Sequential edits to a nanobody against DNA topoisomerase (ATP-hydrolyzing) from Modestobacter sp. Leaf380

The target is DNA topoisomerase (ATP-hydrolyzing) from Modestobacter sp. Leaf380; the sequence used may be one domain of it.

Target sequence: MVFPETEDDRSSTRRRVRQSAPSTMISPMTTPAKTRRRLEQRVYFLSALAQAGDHRAAVLGIVERSADRAAAVTGLRAQFGWEDLQARAVLSQQLEAWAQDRRADVATDLADARAALADLG

Starting nanobody, numbered sequentially rather than by an antibody scheme: QVQLVESGGGLVQAGGSLRLSCAASGRTTSINDMGWFRQAPGKEREFVAVVDGFGFLTDYAHSVKGRFTISRDNAKNTVYLQMNSLKPEDTAVYYCAVEVIVRRRLEWDYWGQGTQVTVSS

In silico complex, binder last:
Amino acid sequence: MVFPETEDDRSSTRRRVRQSAPSTMISPMTTPAKTRRRLEQRVYFLSALAQAGDHRAAVLGIVERSADRAAAVTGLRAQFGWEDLQARAVLSQQLEAWAQDRRADVATDLADARAALADLG
Amino acid sequence: QVQLVESGGGLVQAGGSLRLSCAASGRTTSINDMGWFRQAPGKEREFVAVVDGFGFLTDYAHSVKGRFTISRDNAKNTVYLQMNSLKPEDTAVYYCAVEVIVRRRLEWDYWGQGTQVTVSS
Repeated sequence: MVFPETEDDRSSTRRRVRQSAPSTMISPMTTPAKTRRRLEQRVYFLSALAQAGDHRAAVLGIVERSADRAAAVTGLRAQFGWEDLQARAVLSQQLEAWAQDRRADVATDLADARAALADLG
Repeated sequence: QVQLVESGGGLVQAGGSLRLSCAASGRTTSINDMGWFRQAPGKEREFVAVVDGFGFLTDYAHSVKGRFTISRDNAKNTVYLQMNSLKPEDTAVYYCAVEVIVRRRLEWDYWGQGTQVTVSS
């Protein structure tokens, strides 16, 4: 009885409005069959975004010289070895994603995703 | 922290269509997948649809496949659920949710307040 004060769960920082806050109520009802595959997909995209953030001038140069989006995808894949969806993810970012805080967030999210994937191992 | 604001619910006749919207704000770069769930009276909350962080990959509950389409506009940090060919069985409170990594696990930690969809016969 002494422990229940997990009203930390109920802390206003997390929360939300009138409905009860279902912070971890979701159980395994999902059509993505495996958490591993979803984490691998997240690492797949975040690694390209992190790499793009570290090579902003190269990415910009390729895009600037490209006649259209398809040419930009081709150029990015050639330069960085990215797959089609990775190059498209990089191209779909807003320029503000290259701000220092946003690049730090990508690095953190990538590290977190990698750690989560390793914990499944 | 991520905040979710839903809109678009309402009353519609069977066979009709509705489009739900859910706008995310806050630290949206930490979001993995975004999804829609629903809960009918007396039933457990069930998965409806999910889309990845870039809008490229989607999945659906069997009961809605072919009728519902999830999409994502990352410039607005908004996910949509286009619901066509609605049936009375689709009547439920629909919740938007975002999946984040918490303690090295993927969890659906942030939820909207829900929006009622009622399909009359």

Every structure and every binding outcome described here is a computer prediction, and none has been measured.

The first mutant is I101→V/D109→P, with both edits in CDR3 of the binder. The I101→V/D109→P mutant shows better predicted binding than the starting design, and it becomes the baseline. In the starting design, binder I101 packs on target L39, D112 and A113, while binder D109 forms a salt bridge with target R14. After the edits, V101 keeps only D112, and P109 has little more than a glancing contact with target E7. The pose also shifts. On paper the mutant has lost contacts, so the listed interactions do not explain the gain, and the two edits cannot be separated.

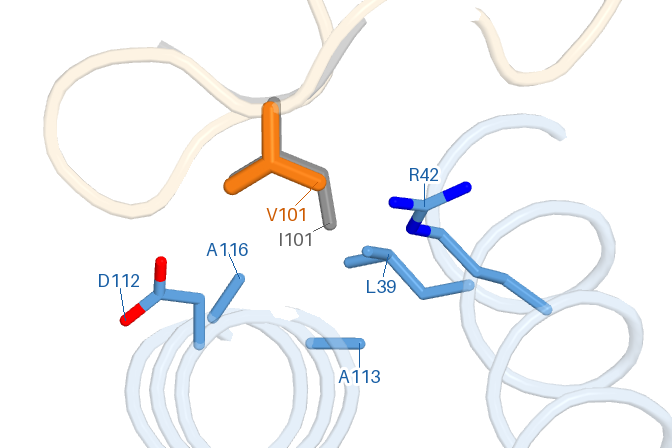
Close-up of I101→V, with the old side chain in gray, the new one in orange and target residues L39, R42, D112, A113 and A116 in blue. The close-ups each come from a single predicted structure, whose polar contacts are dashed; some don't hold up in repeat predictions, and the text doesn't count them.

The next mutant carries a single edit in CDR2, F54→Y. Judged against the baseline, the F54→Y mutant's predicted hold on the target is much firmer, and the edit is carried forward. The original phenylalanine packs on target F45, L49 and A89, and the tyrosine packs on the same three residues. Around it the pose shifts: binder D52 now packs on F45 and V101 reaches A116, while binder N32 loses its packing on R42. Tyrosine keeps the aromatic ring and adds a polar hydroxyl, which may suit a site that is greasy in the middle but not purely so. Because the edit is alone, the gain can be assigned to it.

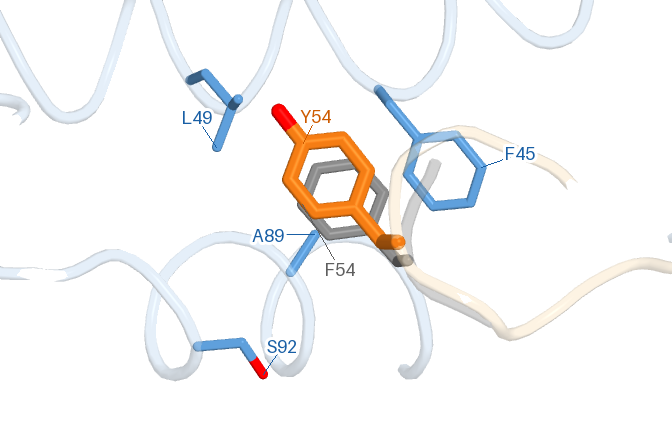
Close-up of F54→Y with target residues F45, L49, A89 and S92.

S30→E places a negative charge in CDR1. The S30→E mutant is likely to bind the target far less avidly than the baseline, so the baseline stands. S30 has only a marginal contact with target R102. In the mutant, E30 makes a hydrogen bond to target R42 through its backbone, not through its new acidic group. Binder N32 and R104 gain packing on R42 and A116, but D52 and L57 both lose their packing on F45, and binder D59 loses its salt bridge with target K34. A plausible reading is that the new charge finds no partner of its own in this pose, while the shift costs contacts in CDR2.

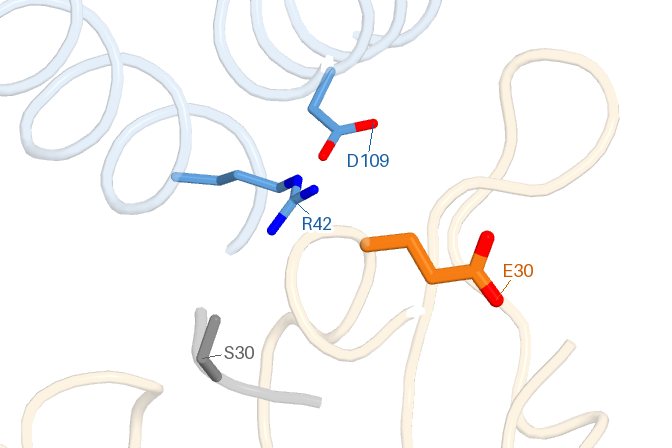
Close-up of S30→E with target residues R42 and D109, the old binder laid onto the new pose.

E99→P/L106→V changes two CDR3 positions at once. The E99→P/L106→V mutant shows far poorer predicted binding, and it is set aside. In the baseline, binder E99 packs on target R38 and forms a salt bridge with it, and binder L106 packs on T35, R38 and L39. P99 makes no steady contact with the target. V106 ends up against target V2 and F3, in a pose that is different altogether. Proline has no charge to offer R38, so the lost salt bridge probably contributes, although the effect of the smaller V106 cannot be told apart from it.

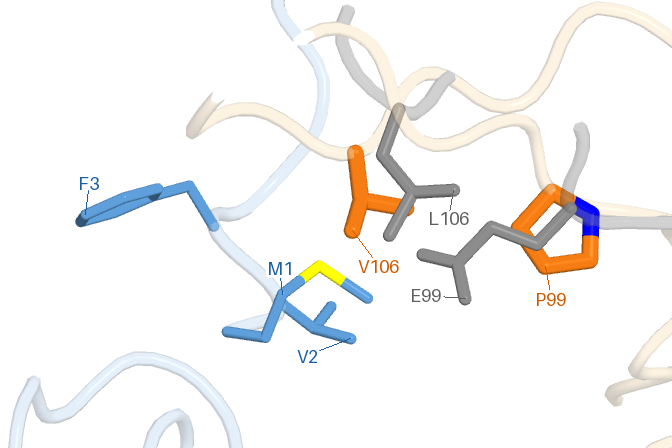
Close-up of L106→V and E99→P with target residues M1, V2 and F3, the old binder laid onto the new pose.

L106→G revisits that CDR3 position by itself. Judged against the baseline, the L106→G mutant's predicted hold is much looser, and the baseline is kept. The leucine packs on target T35, R38 and L39. For the glycine mutant the modelling gives no pose that can be trusted, so its new contacts are unknown. Glycine has no side chain with which to replace the leucine's nonpolar packing, and that is the likely cause. With no second edit to share the blame, this mutant indicates that the side chain at 106 matters.

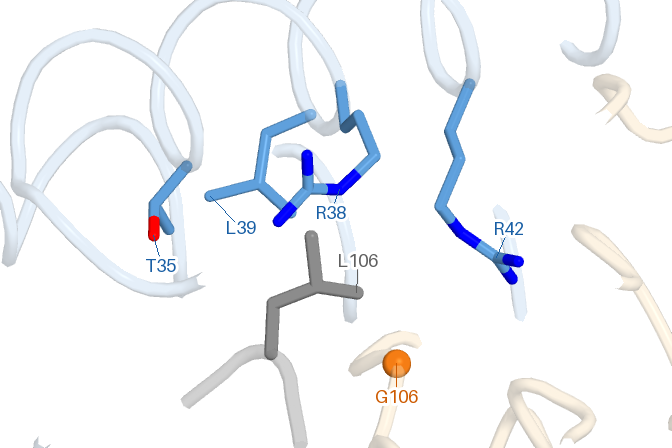
Close-up of L106→G with target residues T35, R38, L39 and R42, the variant laid onto the earlier design's pose.

D33→E/R105→K makes two conservative swaps, one in CDR1 and one in CDR3, each preserving its charge. The D33→E/R105→K mutant is likely to bind the target far less avidly than the baseline, and neither edit is retained. D33 sits close to target R38 and R42 with only slight contact, whereas E33 packs on R38 and forms a salt bridge with it. Position 105 stays at the margin of A116 before and after. Despite the added salt bridge, D52 and L57 lose their packing on F45, and D59 loses its salt bridge with K34. Glutamate is longer than aspartate, so it may reach R38 only by displacing the binder, though R105→K cannot be ruled out as a contributor.

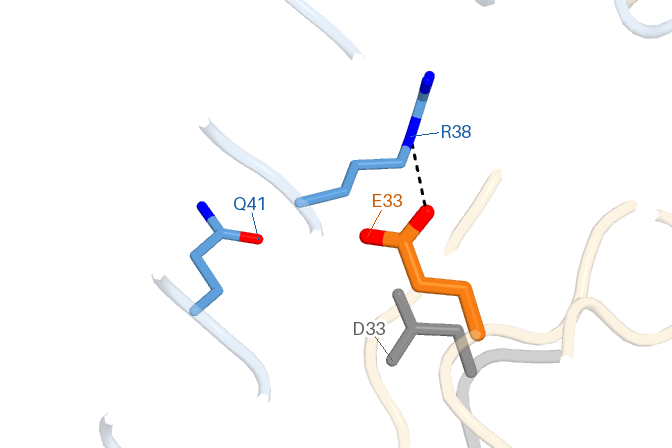
Close-up of D33→E with target residues R38 and Q41.

S30→K/D52→E puts a positive charge in CDR1 and a longer acid in CDR2. The S30→K/D52→E mutant shows far poorer predicted binding, and the baseline is unchanged. K30 does find partners, forming salt bridges with target D105 and D109, where S30 had only grazed R102. E52 packs on F45, just as D52 did. Elsewhere, binder R27 loses its salt bridge with D105, and V101 leaves D112 and A116 for R42. The new lysine may therefore largely replace a charge pairing that R27 already supplied, rather than add one. The two edits are not separated.

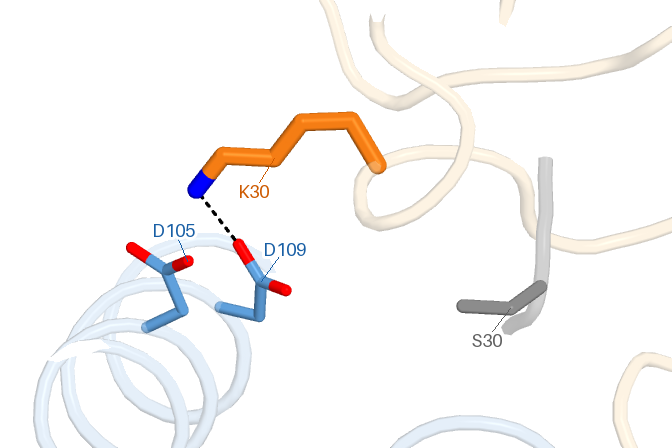
Close-up of S30→K with target residues D105 and D109, the old binder laid onto the new pose.

F56→L/E99→F joins a CDR2 edit to one in CDR3. Judged against the baseline, the F56→L/E99→F mutant's predicted hold is much looser, and it is dropped. L56 packs on the same four target residues as F56 did: F45, L85, R88 and A89. F99 still packs on R38 but no longer forms a salt bridge with it. T29 and S30 gain hydrogen bonds to target D109, and S30 one to R42, while the D59 salt bridge with K34 and the V101 packing on A116 disappear. Phenylalanine cannot neutralize an arginine, so the missing charge at 99 is a reasonable suspect, but not a proven one.

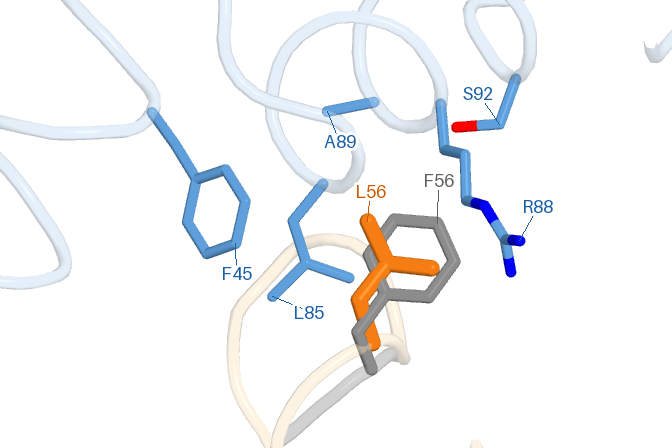
Close-up of F56→L with target residues F45, L85, R88, A89 and S92.

D59→G/L106→R alters CDR2 and returns to CDR3 position 106. The D59→G/L106→R mutant is likely to bind the target far less avidly than the baseline, which remains in place. In the baseline, D59 forms a salt bridge with K34, and L106 packs on T35, R38 and L39. No reliable pose emerges for the mutant, so neither new residue can be given contacts. Arginine at 106 would bring a positive charge to a neighborhood that already holds target R38, which is a likely source of repulsion. Glycine at 59 also gives up a charge, and its share is unknown.

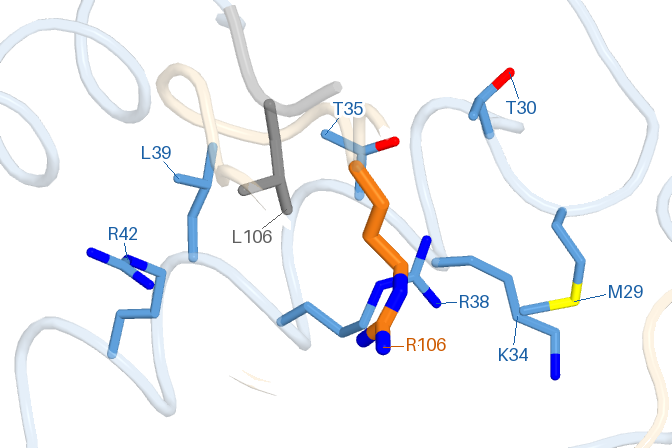
Close-up of L106→R with target residues M29, T30, K34, T35, R38, L39 and R42, the variant laid onto the earlier design's pose.

L106→F tests a larger nonpolar side chain at the same place, with no other edit. The L106→F mutant shows far poorer predicted binding, and leucine stays in the baseline. F106 packs on the same residues as L106: T35, R38 and L39. The losses lie elsewhere, as framework residue F47 comes away from target M29, D52 from F45 and V101 from D112. The ring is bulkier than leucine, so it probably fits only by pushing its neighbors out of place.

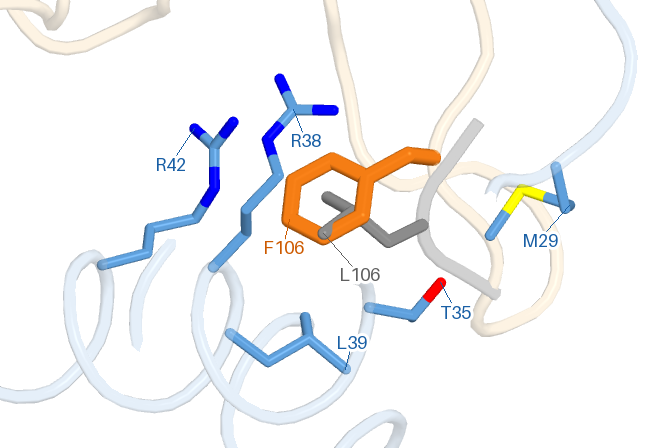
Close-up of L106→F with target residues M29, T35, R38, L39 and R42.

S30→E/I31→T brings back the glutamate at 30 together with a change at the next CDR1 residue. Judged against the baseline, the S30→E/I31→T mutant's predicted hold is firmer, and it becomes the new baseline. E30 now forms a salt bridge with target R102, which S30 had only brushed. I31 packed on target D109, whereas T31 packs on L46 and makes a backbone hydrogen bond to R42. T28 gains packing on R102, and Y54 exchanges F45 for S92. The pairing of opposite charges between E30 and R102 probably helps. Since S30→E alone fares far worse, the benefit depends on the company of I31→T, which is not tested by itself.

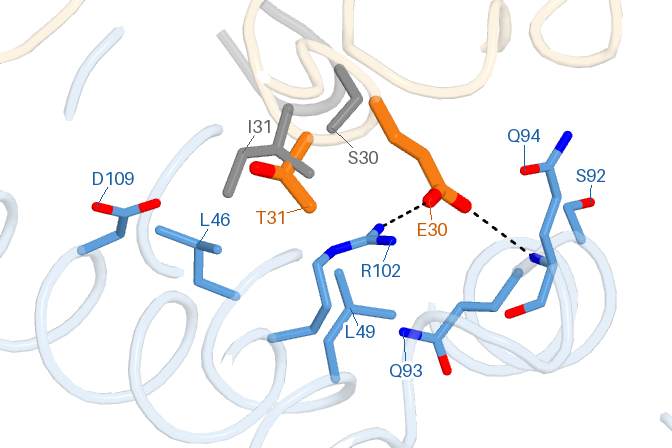
Close-up of I31→T and S30→E with target residues L46, L49, S92, Q93, Q94, R102 and D109.

N32→L/L57→N moves a nonpolar side chain into CDR1 and a polar one into CDR2. The N32→L/L57→N mutant is likely to bind the target less avidly than the baseline, and it is not adopted. L32 has only slight contact with target R42 and D109, much as N32 had with R42. L57 packed on Q41, F45 and L85, but N57 keeps only Q41. Binder R27 gains a salt bridge with D109, while the T31 backbone hydrogen bond to R42 and the D52 packing on F45 are lost. Polar asparagine is a poor match for nonpolar F45 and L85, which may account for part of the decline.

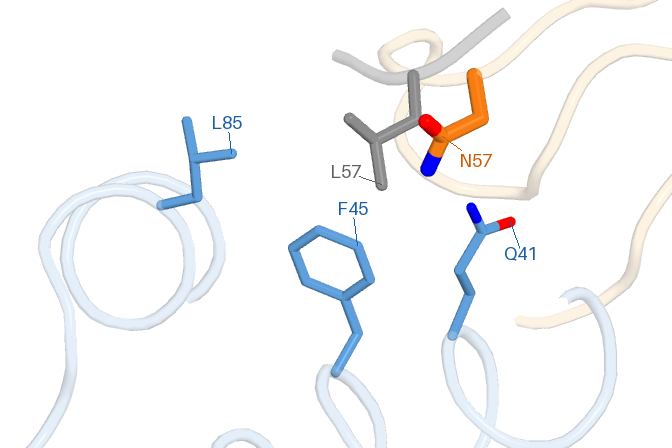
Close-up of L57→N with target residues Q41, F45 and L85.

D33→N/F56→L removes a charge from CDR1 and an aromatic ring from CDR2. The D33→N/F56→L mutant shows essentially unchanged predicted binding, and the baseline is left as it was. By this stage D33 packs on R38 and forms a salt bridge with it, whereas N33 is reduced to a faint contact. L56 again packs on F45, L85, R88 and A89, as F56 did. V50 loses its packing on R38. Leucine is still nonpolar, which may be why position 56 tolerates it here. Why losing the D33 salt bridge carries no visible penalty is not clear from the contacts.

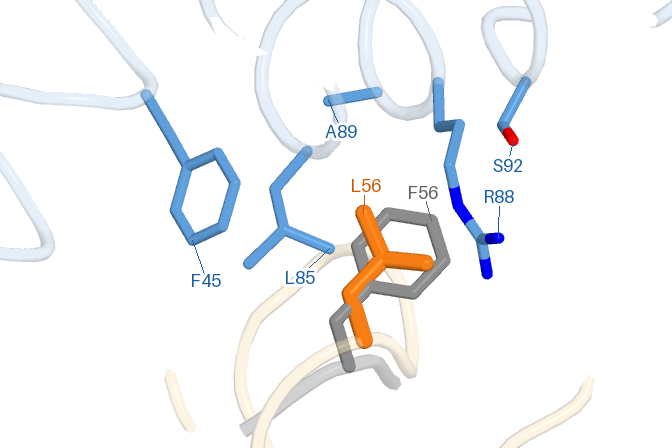
Close-up of F56→L with target residues F45, L85, R88, A89 and S92.

R27→Y/N32→K edits CDR1 twice, taking a positive charge from one position and adding one at another. Judged against the baseline, the R27→Y/N32→K mutant's predicted hold is firmer, and both edits are carried forward. Neither R27 nor Y27 has a steady contact in these poses. N32 only skims R42, but K32 forms salt bridges with target D105 and D109. E30 gains a hydrogen bond to Q94 and packs on it. T31 moves from L46 to L49 and gives up its backbone hydrogen bond to R42, and D33 loses its packing on R38. A lysine facing two aspartates is the most likely source of the gain, although Y27 was not tested separately.

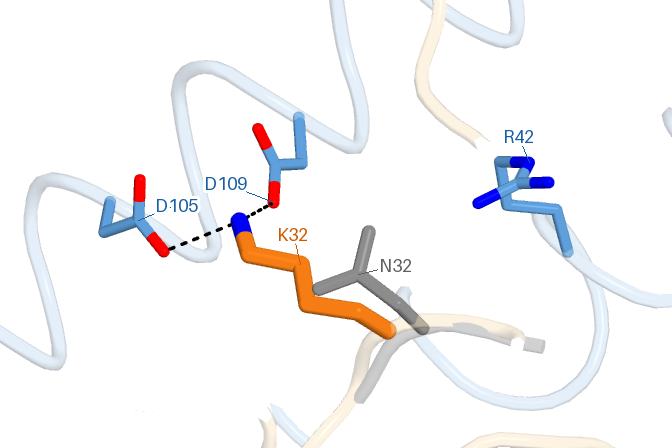
Close-up of N32→K with target residues R42, D105 and D109.

R104→H/L106→F changes two CDR3 residues. The R104→H/L106→F mutant is likely to bind the target far less avidly than the baseline, so the baseline survives. R104 packs on target D119 and forms a salt bridge with it. H104 packs on A115, A116 and D119, with a hydrogen bond to D119 in place of the salt bridge. F106 covers T35, R38, L39 and R42, more than L106 did, yet E30 loses its contacts with Q94. The bulk of phenylalanine at 106 is again a likely problem, as L106→F alone was also far worse. What R104→H adds cannot be judged.

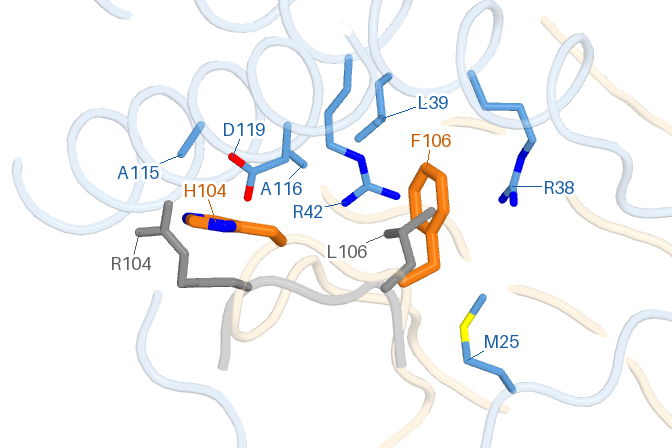
Close-up of L106→F and R104→H with target residues M25, R38, L39, R42, A115, A116 and D119, the old binder laid onto the new pose.

The best design overall is the R27→Y/N32→K mutant, which also carries I101→V, D109→P, F54→Y, S30→E and I31→T. It is predicted to bind far better than the starting nanobody.

Sequence of the best design: QVQLVESGGGLVQAGGSLRLSCAASGYTTETKDMGWFRQAPGKEREFVAVVDGYGFLTDYAHSVKGRFTISRDNAKNTVYLQMNSLKPEDTAVYYCAVEVVVRRRLEWPYWGQGTQVTVSS

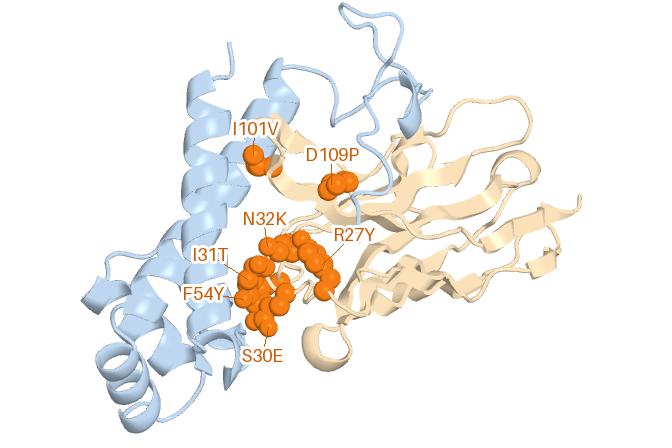
The whole complex of the best design, target in pale blue and binder in pale orange, with the side chains that differ from the start shown as orange spheres.

Taken together, the predictions favor a binder that combines a nonpolar center with well-placed charges. In CDR2, position 54 wants an aromatic side chain, and tyrosine is clearly preferred to phenylalanine. Position 56 needs a nonpolar side chain against target F45, L85, R88 and A89; leucine makes the same contacts as phenylalanine, but it was tried only alongside other edits. Position 57 also seems to want a nonpolar residue, with the same reservation. Position 106 in CDR3 is the strictest. Leucine is favored, while glycine and phenylalanine are each far worse on their own, and valine and arginine fail in combination with other edits.

The charges should oppose those of the target. Lysine at 32 suits D105 and D109, arginine at 104 pairs with D119, and an acid at 99 faces R38 and R42. Replacing E99 with proline or phenylalanine accompanied large losses, each time with a second edit present. Glutamate at 30 can pair with R102, but it is favored only together with threonine at 31. An acid at 33 looks less essential, since asparagine was tolerated alongside F56→L, whereas the longer glutamate came with a large loss in a double edit. What to avoid is changing the size of the side chain at 106, giving up the acid at 99, or counting a new salt bridge as a gain without checking what the shifted pose loses elsewhere.